Side-chain swaps in a minibinder against a DUF3168 protein

The target was a DUF3168 domain-containing protein from Staphylococcaceae.

Target sequence: MSNWVSAHEELYNGVFNMVYQSPLKAKVNSVEDGVKKELVTPYIVIGETNVTESVTSTSMREDIAVQMHVYADSKPECRELMKWLKFYTRVKIPMEHYEVEKIRLSNEQMMTDIDQYTAHGVLRLVYTVRHHVLYRNEN

Starting binder: NADPNDPNPDLSDLISEEQKAELIRLLRRANASGSEADLQAFRQYSEDAMIRADAELDRRRRAQ

Computed backbone of the complex, before any changes:
């Protein structure tokens, strides 16, 4: 029985690369794939991907959520970085074996972190991706 | 499309589909070549698109 390969890894890598290569990289101290010790604000985390829905068929589609984070020294700074994060990620991210068909904003919010000084923005986008017709899992 | 009831309006309608496609094309080219010139072309186009989008958003806010 052949299995399809989820787009989540290629999508994650594409989103990360878009942000990392964009002008946002120059506006933050780092762009990370996870929270790490001693990160210095402002920084961006391209966080977990979740397959939220999938249909197994020859024309496979997946809904994949990508949650992203901005940590900044002030709410105005966080709001500005969130604006441009949304600008660069709400596009049809290029992938080799998949095509983005639709992008939905699932959640966007801003809060003050536990320390009362760090502004924290959360952006969750859901990408609907279609597998290229001829792509199949190889083993 | 901006939703007037959305407290955090989406900027996606501030950039044309042609501009979005060009962003993706330039990034794909820079990734494939690894060249600094291609990366700078992507960054320049990205910055220009961002400036135009921000100016249009400000224009919309003044018209409210």
């Amino acid at each position: 029985m052949s299995n399809w390969v989820s787009a989540h890894e290629e999508l994650y890598n594409g989103v990360f690369n878009m942000v990392y290569q964009s002008p946002l990289k120059a506006k933050v101290n780092s762009v990370e794939d996870g929270v790490k010790k001693e990160l210095v604000t402002p920084y961006i985390v391209i966080g977990e991907t979740n397959v939220t829905e999938s249909v197994t068929s020859t024309s496979m589609r997946e809904d994949i959520a990508v949650q992203m984070h901005v940590y900044a020294d002030s709410k105005p700074e966080c709001r500005e970085l969130m604006k441009w994060l949304k600008f660069y990620t709400r596009v049809k991210i290029p992938m080799e074996h998949y095509e983005v068909e639709k992008i939905r904003l699932s959640n966007e919010q801003m809060m003050t972190d536990i320390d009362q000084y760090t502004a924290h923005g959360v952006l969750r986008l859901v990408y609907t991706v279609r597998h290229h017709v001829l792509y199949r899992n190889e083993n | 499309n901006a939703d007037p009831n959305d407290p955090n309006p989406d900027l996606s309608d501030l950039i044309s589909e042609e501009q979005k496609a060009e962003l993706i094309r330039l990034l794909r080219r820079a990734n494939a070549s690894g060249s600094e010139a291609d990366l700078q072309a992507f960054r320049q186009y990205s910055e220009d698109a961002m400036i135009r989008a921000d100016a249009e958003l400000d224009r919309r806010r003044r018209a409210q």

Every structure and binding outcome here was predicted by computation, not measured.

Design 1. Computed against the parent sequence, here the starting binder, Met50Arg was negative for binding. Met50, in the binder's second helix, had rested against target Lys27, Trp84 and Tyr88. Arginine gave no reliable pose, perhaps because a positive charge suited neither the rings nor the lysine.

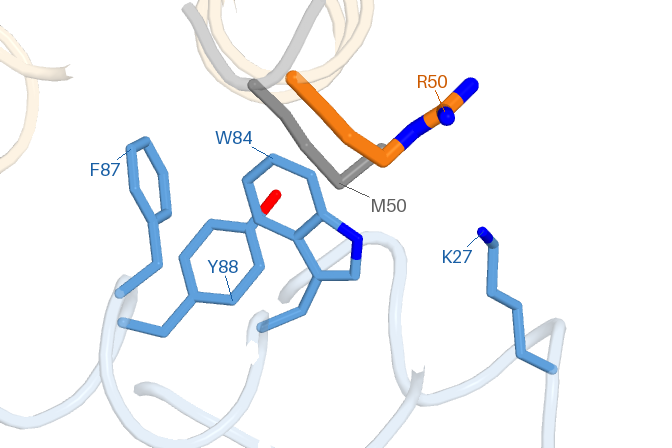
Met50Arg is shown with the old side chain gray, the new one orange, and target Lys27, Trp84, Phe87 and Tyr88 blue. In every panel, a dashed line is a polar contact in that particular model; the text follows the consensus of the predictions, so the two can differ.

Design 2. Variant Met50Gly was predicted to enhance affinity and became the parent sequence. Glycine only grazed target Trp84 and Phe87, and binder Ser46 and Ala53 lost contacts, while binder Arg43 gained one with target Pro23. The contacts did not readily explain the improvement, although removing the side chain may have relieved crowding.

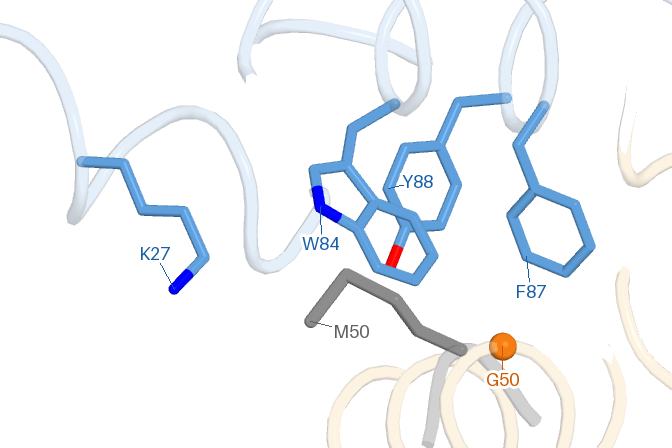
Met50Gly is shown beside target Lys27, Trp84, Phe87 and Tyr88.

Design 3. Pro9Glu + Ile24Tyr was assessed next, and its predicted binding was far weaker than the parent's. The loop swap at position 9 lost a backbone hydrogen bond to target Lys86. In the first helix, Tyr24 kept target Pro94 but traded Val91 and Lys92 for Met18 and Ile93, and binder Asn31 lost its hydrogen bond to target Asn17. Either swap could have been responsible.

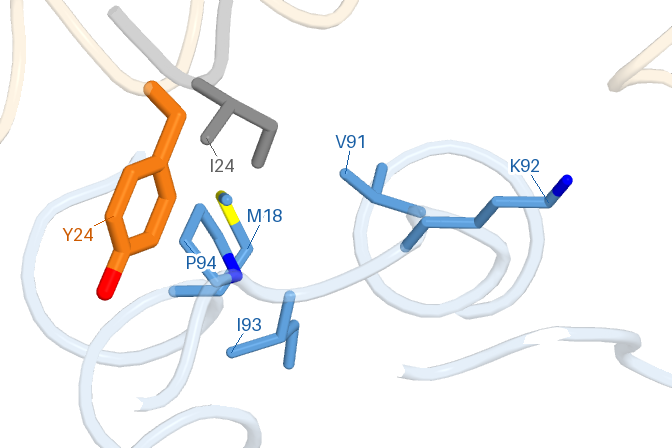
Ile24Tyr is shown with target Met18, Val91, Lys92, Ile93 and Pro94.

Design 4. Carrying Arg43Leu, the binder formed a weaker modelled interaction than the parent did. Leucine lay against target Ser22 and Pro23 but could not replace arginine's hydrogen bond to the backbone of target Gln21. That bond from the second helix apparently mattered more than the contacts gained.

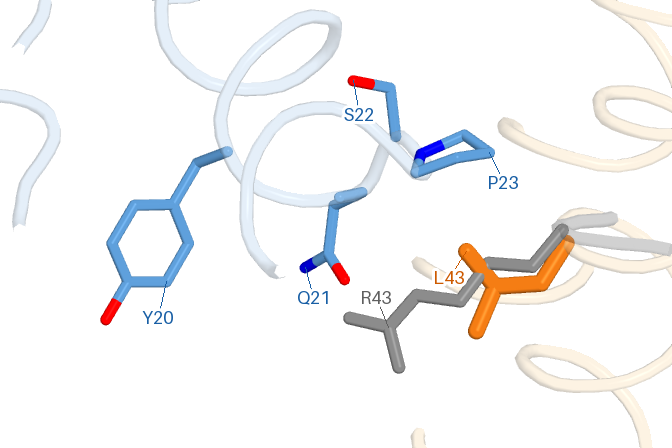
Arg43Leu appears with target Tyr20, Gln21, Ser22 and Pro23.

Design 5. Computed against the parent, Leu57Arg was positive for binding and was carried forward. Leu57, late in the second helix, by then had no lasting contact, and arginine only brushed target Lys83. The benefit may have arisen in the binder's loop, which gave up backbone hydrogen bonds to target Lys86 while Asp10 gained a salt bridge to that lysine and Ser12 a hydrogen bond to target Arg90.

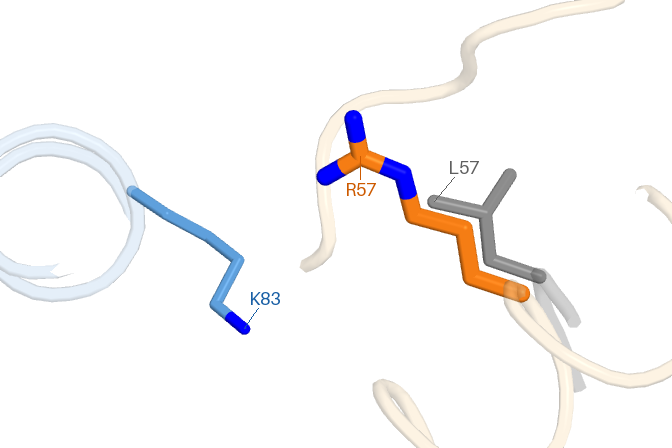
Leu57Arg is shown near target Lys83.

Design 6. Variant Arg28Glu was predicted to roughly preserve affinity, and the parent was retained. Both side chains leaned from the first helix onto target Pro94, suggesting that this contact depended more on their hydrocarbon stems than on charge.

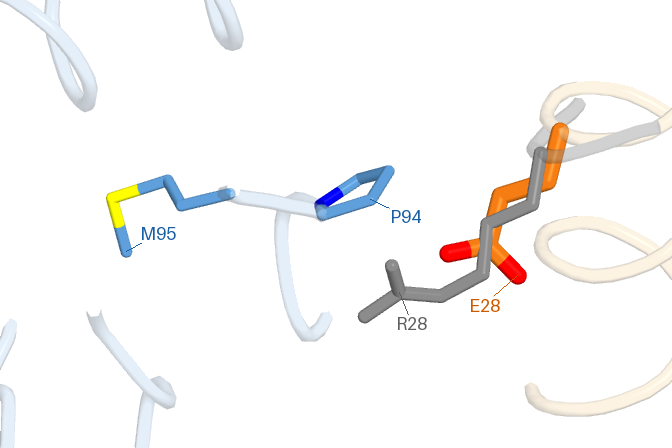
Arg28Glu appears beside target Pro94 and Met95.

Design 7. For Gly50Asp, predicted binding was far weaker than the parent's. Glycine had sat at the edge of target Trp84 and Phe87, whereas aspartate yielded no dependable pose. As with arginine here, the likely cost was stripping water from a charge beside aromatic rings.

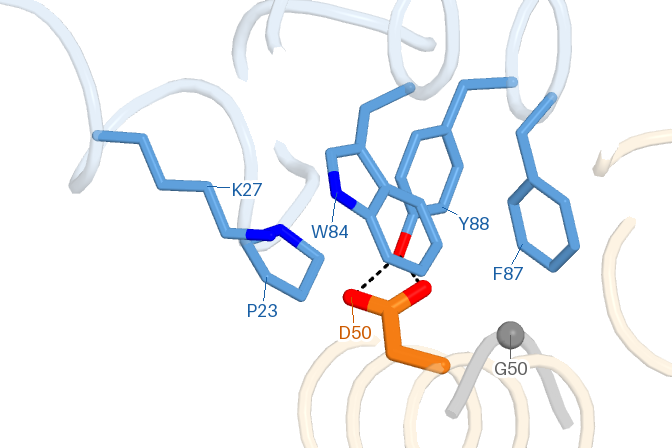
Gly50Asp is shown with target Pro23, Lys27, Trp84, Phe87 and Tyr88.

Design 8. With Leu27Phe + Arg28Lys, the binder's modelled interaction about matched that of the parent, which stayed in place. Both first-helix positions still met target Pro94, and Phe27 kept target Met18 while adding Asn17. Binder Asn31 moved its hydrogen bond from target Asn17 to Gln21. This patch seemed to accept a larger ring without net benefit from the pair.

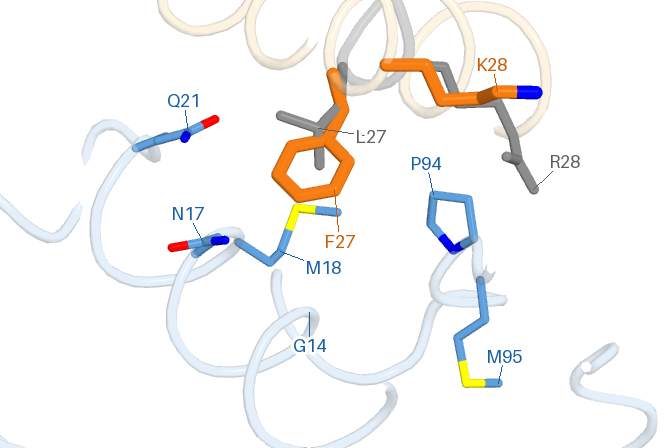
Leu27Phe + Arg28Lys is shown with target Asn17, Met18, Gln21 and Pro94.

Design 9. Computed against the parent, Ile24Trp + Glu47Phe was strongly negative for binding. Ile24 had nestled against target Val91, Lys92 and Pro94, and Glu47, in the second helix, against target Pro23. The variant could not be placed with confidence. Either new aromatic group might have crowded the interface.

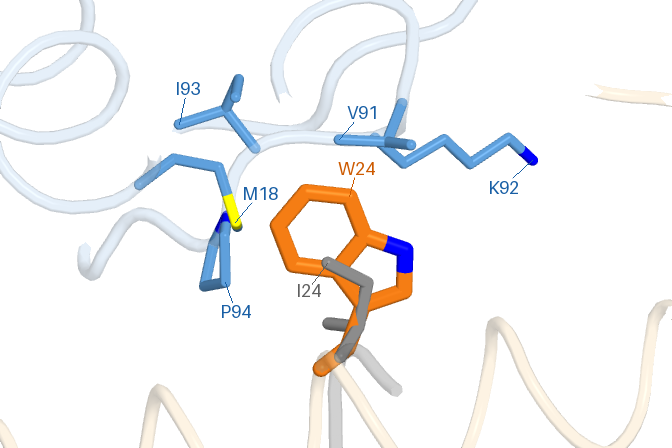
Ile24Trp appears with target Met18, Val91, Lys92, Ile93 and Pro94.

Design 10. Variant Asp13Tyr was predicted to lower affinity. Both loop residues only skimmed target Arg90, but with tyrosine, binder Asp10 lost its salt bridge to target Lys86 and binder Ser12 its hydrogen bond to target Arg90. Replacing an acid with a bulky ring plausibly unsettled the loop on this basic patch.

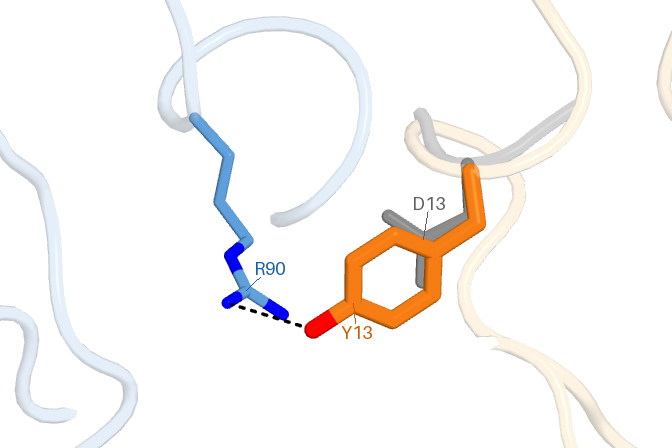
Asp13Tyr is shown beside target Arg90.

Design 11. When Leu11Ala + Ala49Met was assessed, its computed binding fell far below the parent's, and no trustworthy pose emerged. Leu11 had reached from the loop onto target Lys83, Trp84 and Phe87, while Ala49, in the second helix, had scarcely met that phenylalanine. Lost hydrophobic packing, added bulk or both could have caused the decline.

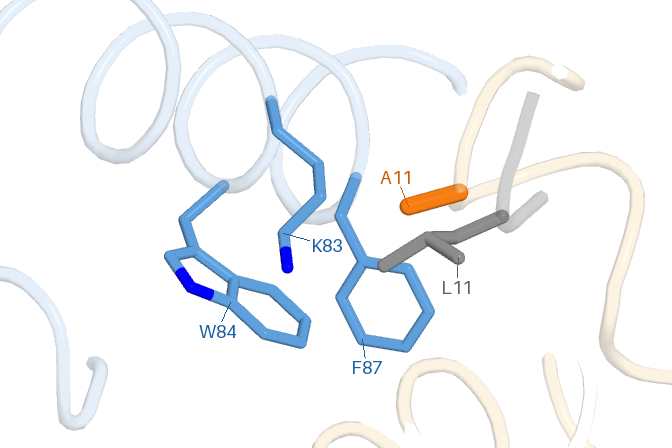
Leu11Ala appears with target Lys83, Trp84 and Phe87.

Design 12. Carrying Ile24Val + Ile51Leu, the binder formed a stronger predicted interaction than the parent, and both swaps were kept. Valine retained target Val91, Lys92 and Pro94, while position 51, in the second helix, still only grazed target Trp84. Binder Lys20 gained contact with target Val91, and binder Leu27 exchanged target Pro94 for Gln21. The smaller valine may have seated the first helix better, but neither swap was tested alone.

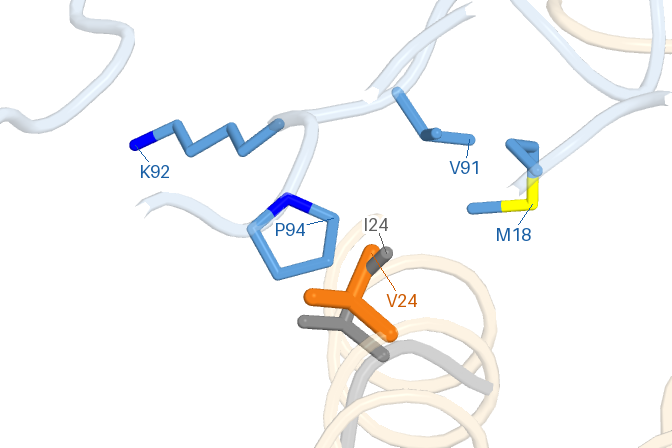
Ile24Val is shown with target Met18, Val91, Lys92 and Pro94.

Design 13. Computed against the new parent, Ser12Trp was negative for binding. Serine had lain against target Arg90, and tryptophan extended from the loop to target Phe87 and Val91 as well. However, binder Lys20 and Val24 lost that valine, and binder Leu23 lost target Met18. The ring seemed to gain its contacts at the first helix's expense.

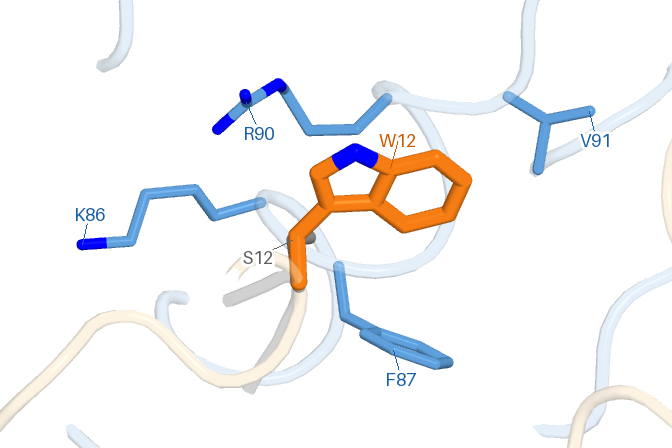
Ser12Trp appears among target Lys86, Phe87, Arg90 and Val91.

Design 14. Variant Phe42Ser was predicted to lower affinity sharply. Phe42 had spanned target Met18, Gln21 and Ser22 from the second helix. Serine held no stable contact, and binder Leu23 also parted from target Met18. The small polar group probably left a hole in the packing.

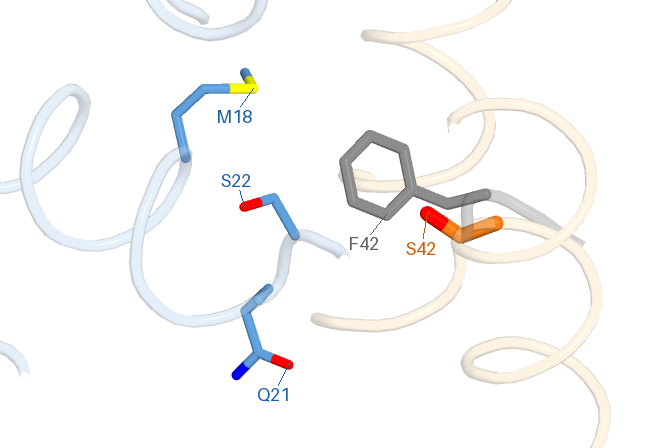
Phe42Ser is shown with target Met18, Gln21 and Ser22.

Design 15. For Leu11Trp + Val24Trp, modelled binding was far weaker than the parent's. Leu11 had fitted against target Lys83, Trp84 and Phe87, and Val24 against target Val91, Lys92 and Pro94. No convincing pose remained, suggesting that at least one site lacked room for tryptophan.

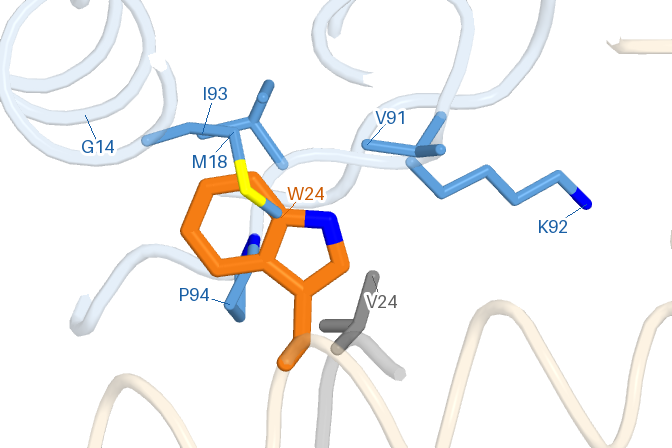
Val24Trp appears with target Met18, Val91, Lys92, Ile93 and Pro94.

Design 16. Bearing Val24Tyr + Asn31Ser, the binder formed a much weaker predicted interaction than the parent. Tyr24 kept target Val91 and Lys92 but lost Pro94. Farther along the first helix, Ser31 touched that proline but lacked asparagine's hydrogen bond to target Asn17. The effects of added bulk and the missing bond could not be separated.

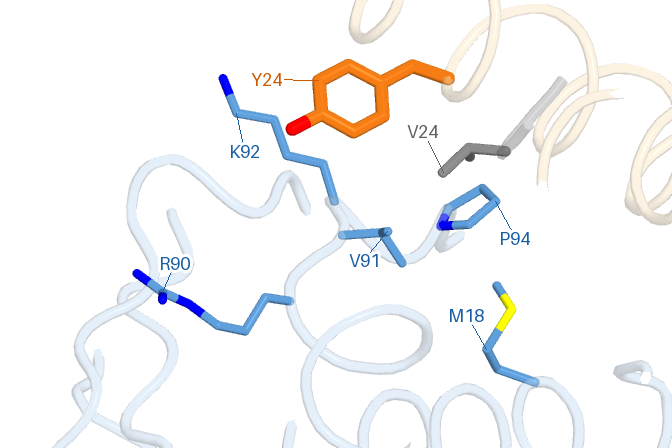
Val24Tyr is shown with target Met18, Arg90, Val91, Lys92 and Pro94.

Design 17. Computed against the parent, Asp54Ala + Arg57Ile was strongly negative for binding. In the second helix, Asp54 had formed a salt bridge with target Lys83 and rested on Trp84, and neither replacement kept a firm contact. Those losses apparently outweighed any relief of repulsion between binder Asp54 and target Glu80, or binder Arg57 and target Lys83.

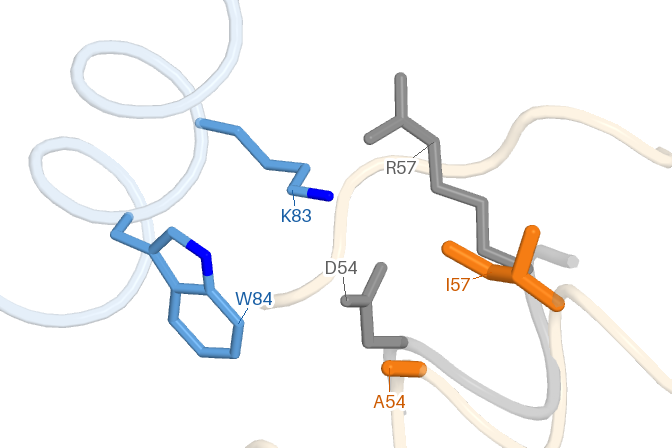
Asp54Ala + Arg57Ile appears beside target Lys83 and Trp84.

Design 18. Variant Asp10Tyr was predicted to lower affinity greatly. Asp10 had tied the loop to target Lys86 and Arg90 through salt bridges, whereas tyrosine merely lay against the arginine. The pose shifted and some first-helix contacts disappeared, suggesting that the acid had helped position the whole binder.

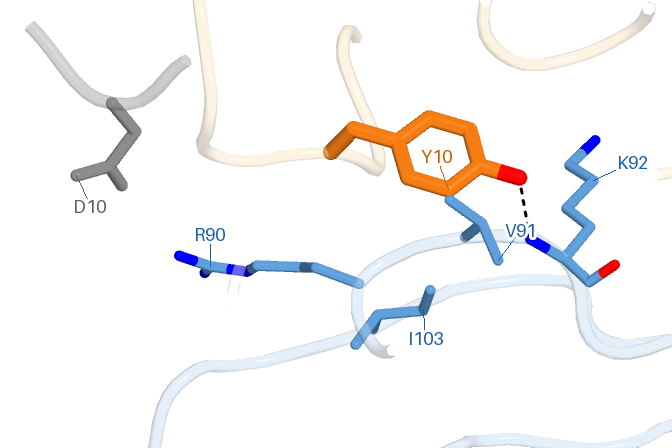
Asp10Tyr is shown with target Arg90, Val91, Lys92 and Ile103, with the old binder laid onto the new pose.

The best sequence was design 12, which carried Ile24Val + Met50Gly + Ile51Leu + Leu57Arg. Its interface was confidently modelled, and its predicted binding was far better than that of the starting binder.

Final binder: NADPNDPNPDLSDLISEEQKAELVRLLRRANASGSEADLQAFRQYSEDAGLRADAERDRRRRAQ

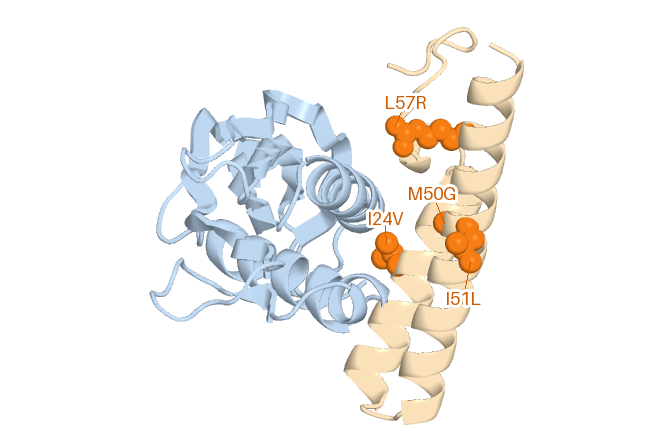
The final complex is shown with the target pale blue, the binder pale orange and the side chains that differ from the start as orange spheres.

The predictions favored an acidic binder loop, with Asp10 facing target Lys86 and Arg90 and Asp13 near that arginine. In the second helix they favored aromatic Phe42 over target Met18, the hydrogen-bond donor Arg43 at the backbone of target Gln21, and glycine at position 50 beside the target's aromatic rings. Arginine at binder position 57 also helped, perhaps indirectly.

Paired swaps gave less certain support to aliphatic Leu11 against target Trp84 and Phe87, compact Val24 against target Val91 and Pro94, polar Asn31 at target Asn17, and acidic Asp54 at target Lys83. Binder positions 27 and 28 tolerated the changes tried. The predictions disfavored either charge at position 50, a small polar residue at 42, aromatic rings at 10, 12 or 13, and every pairing that placed a ring at 11 or 24.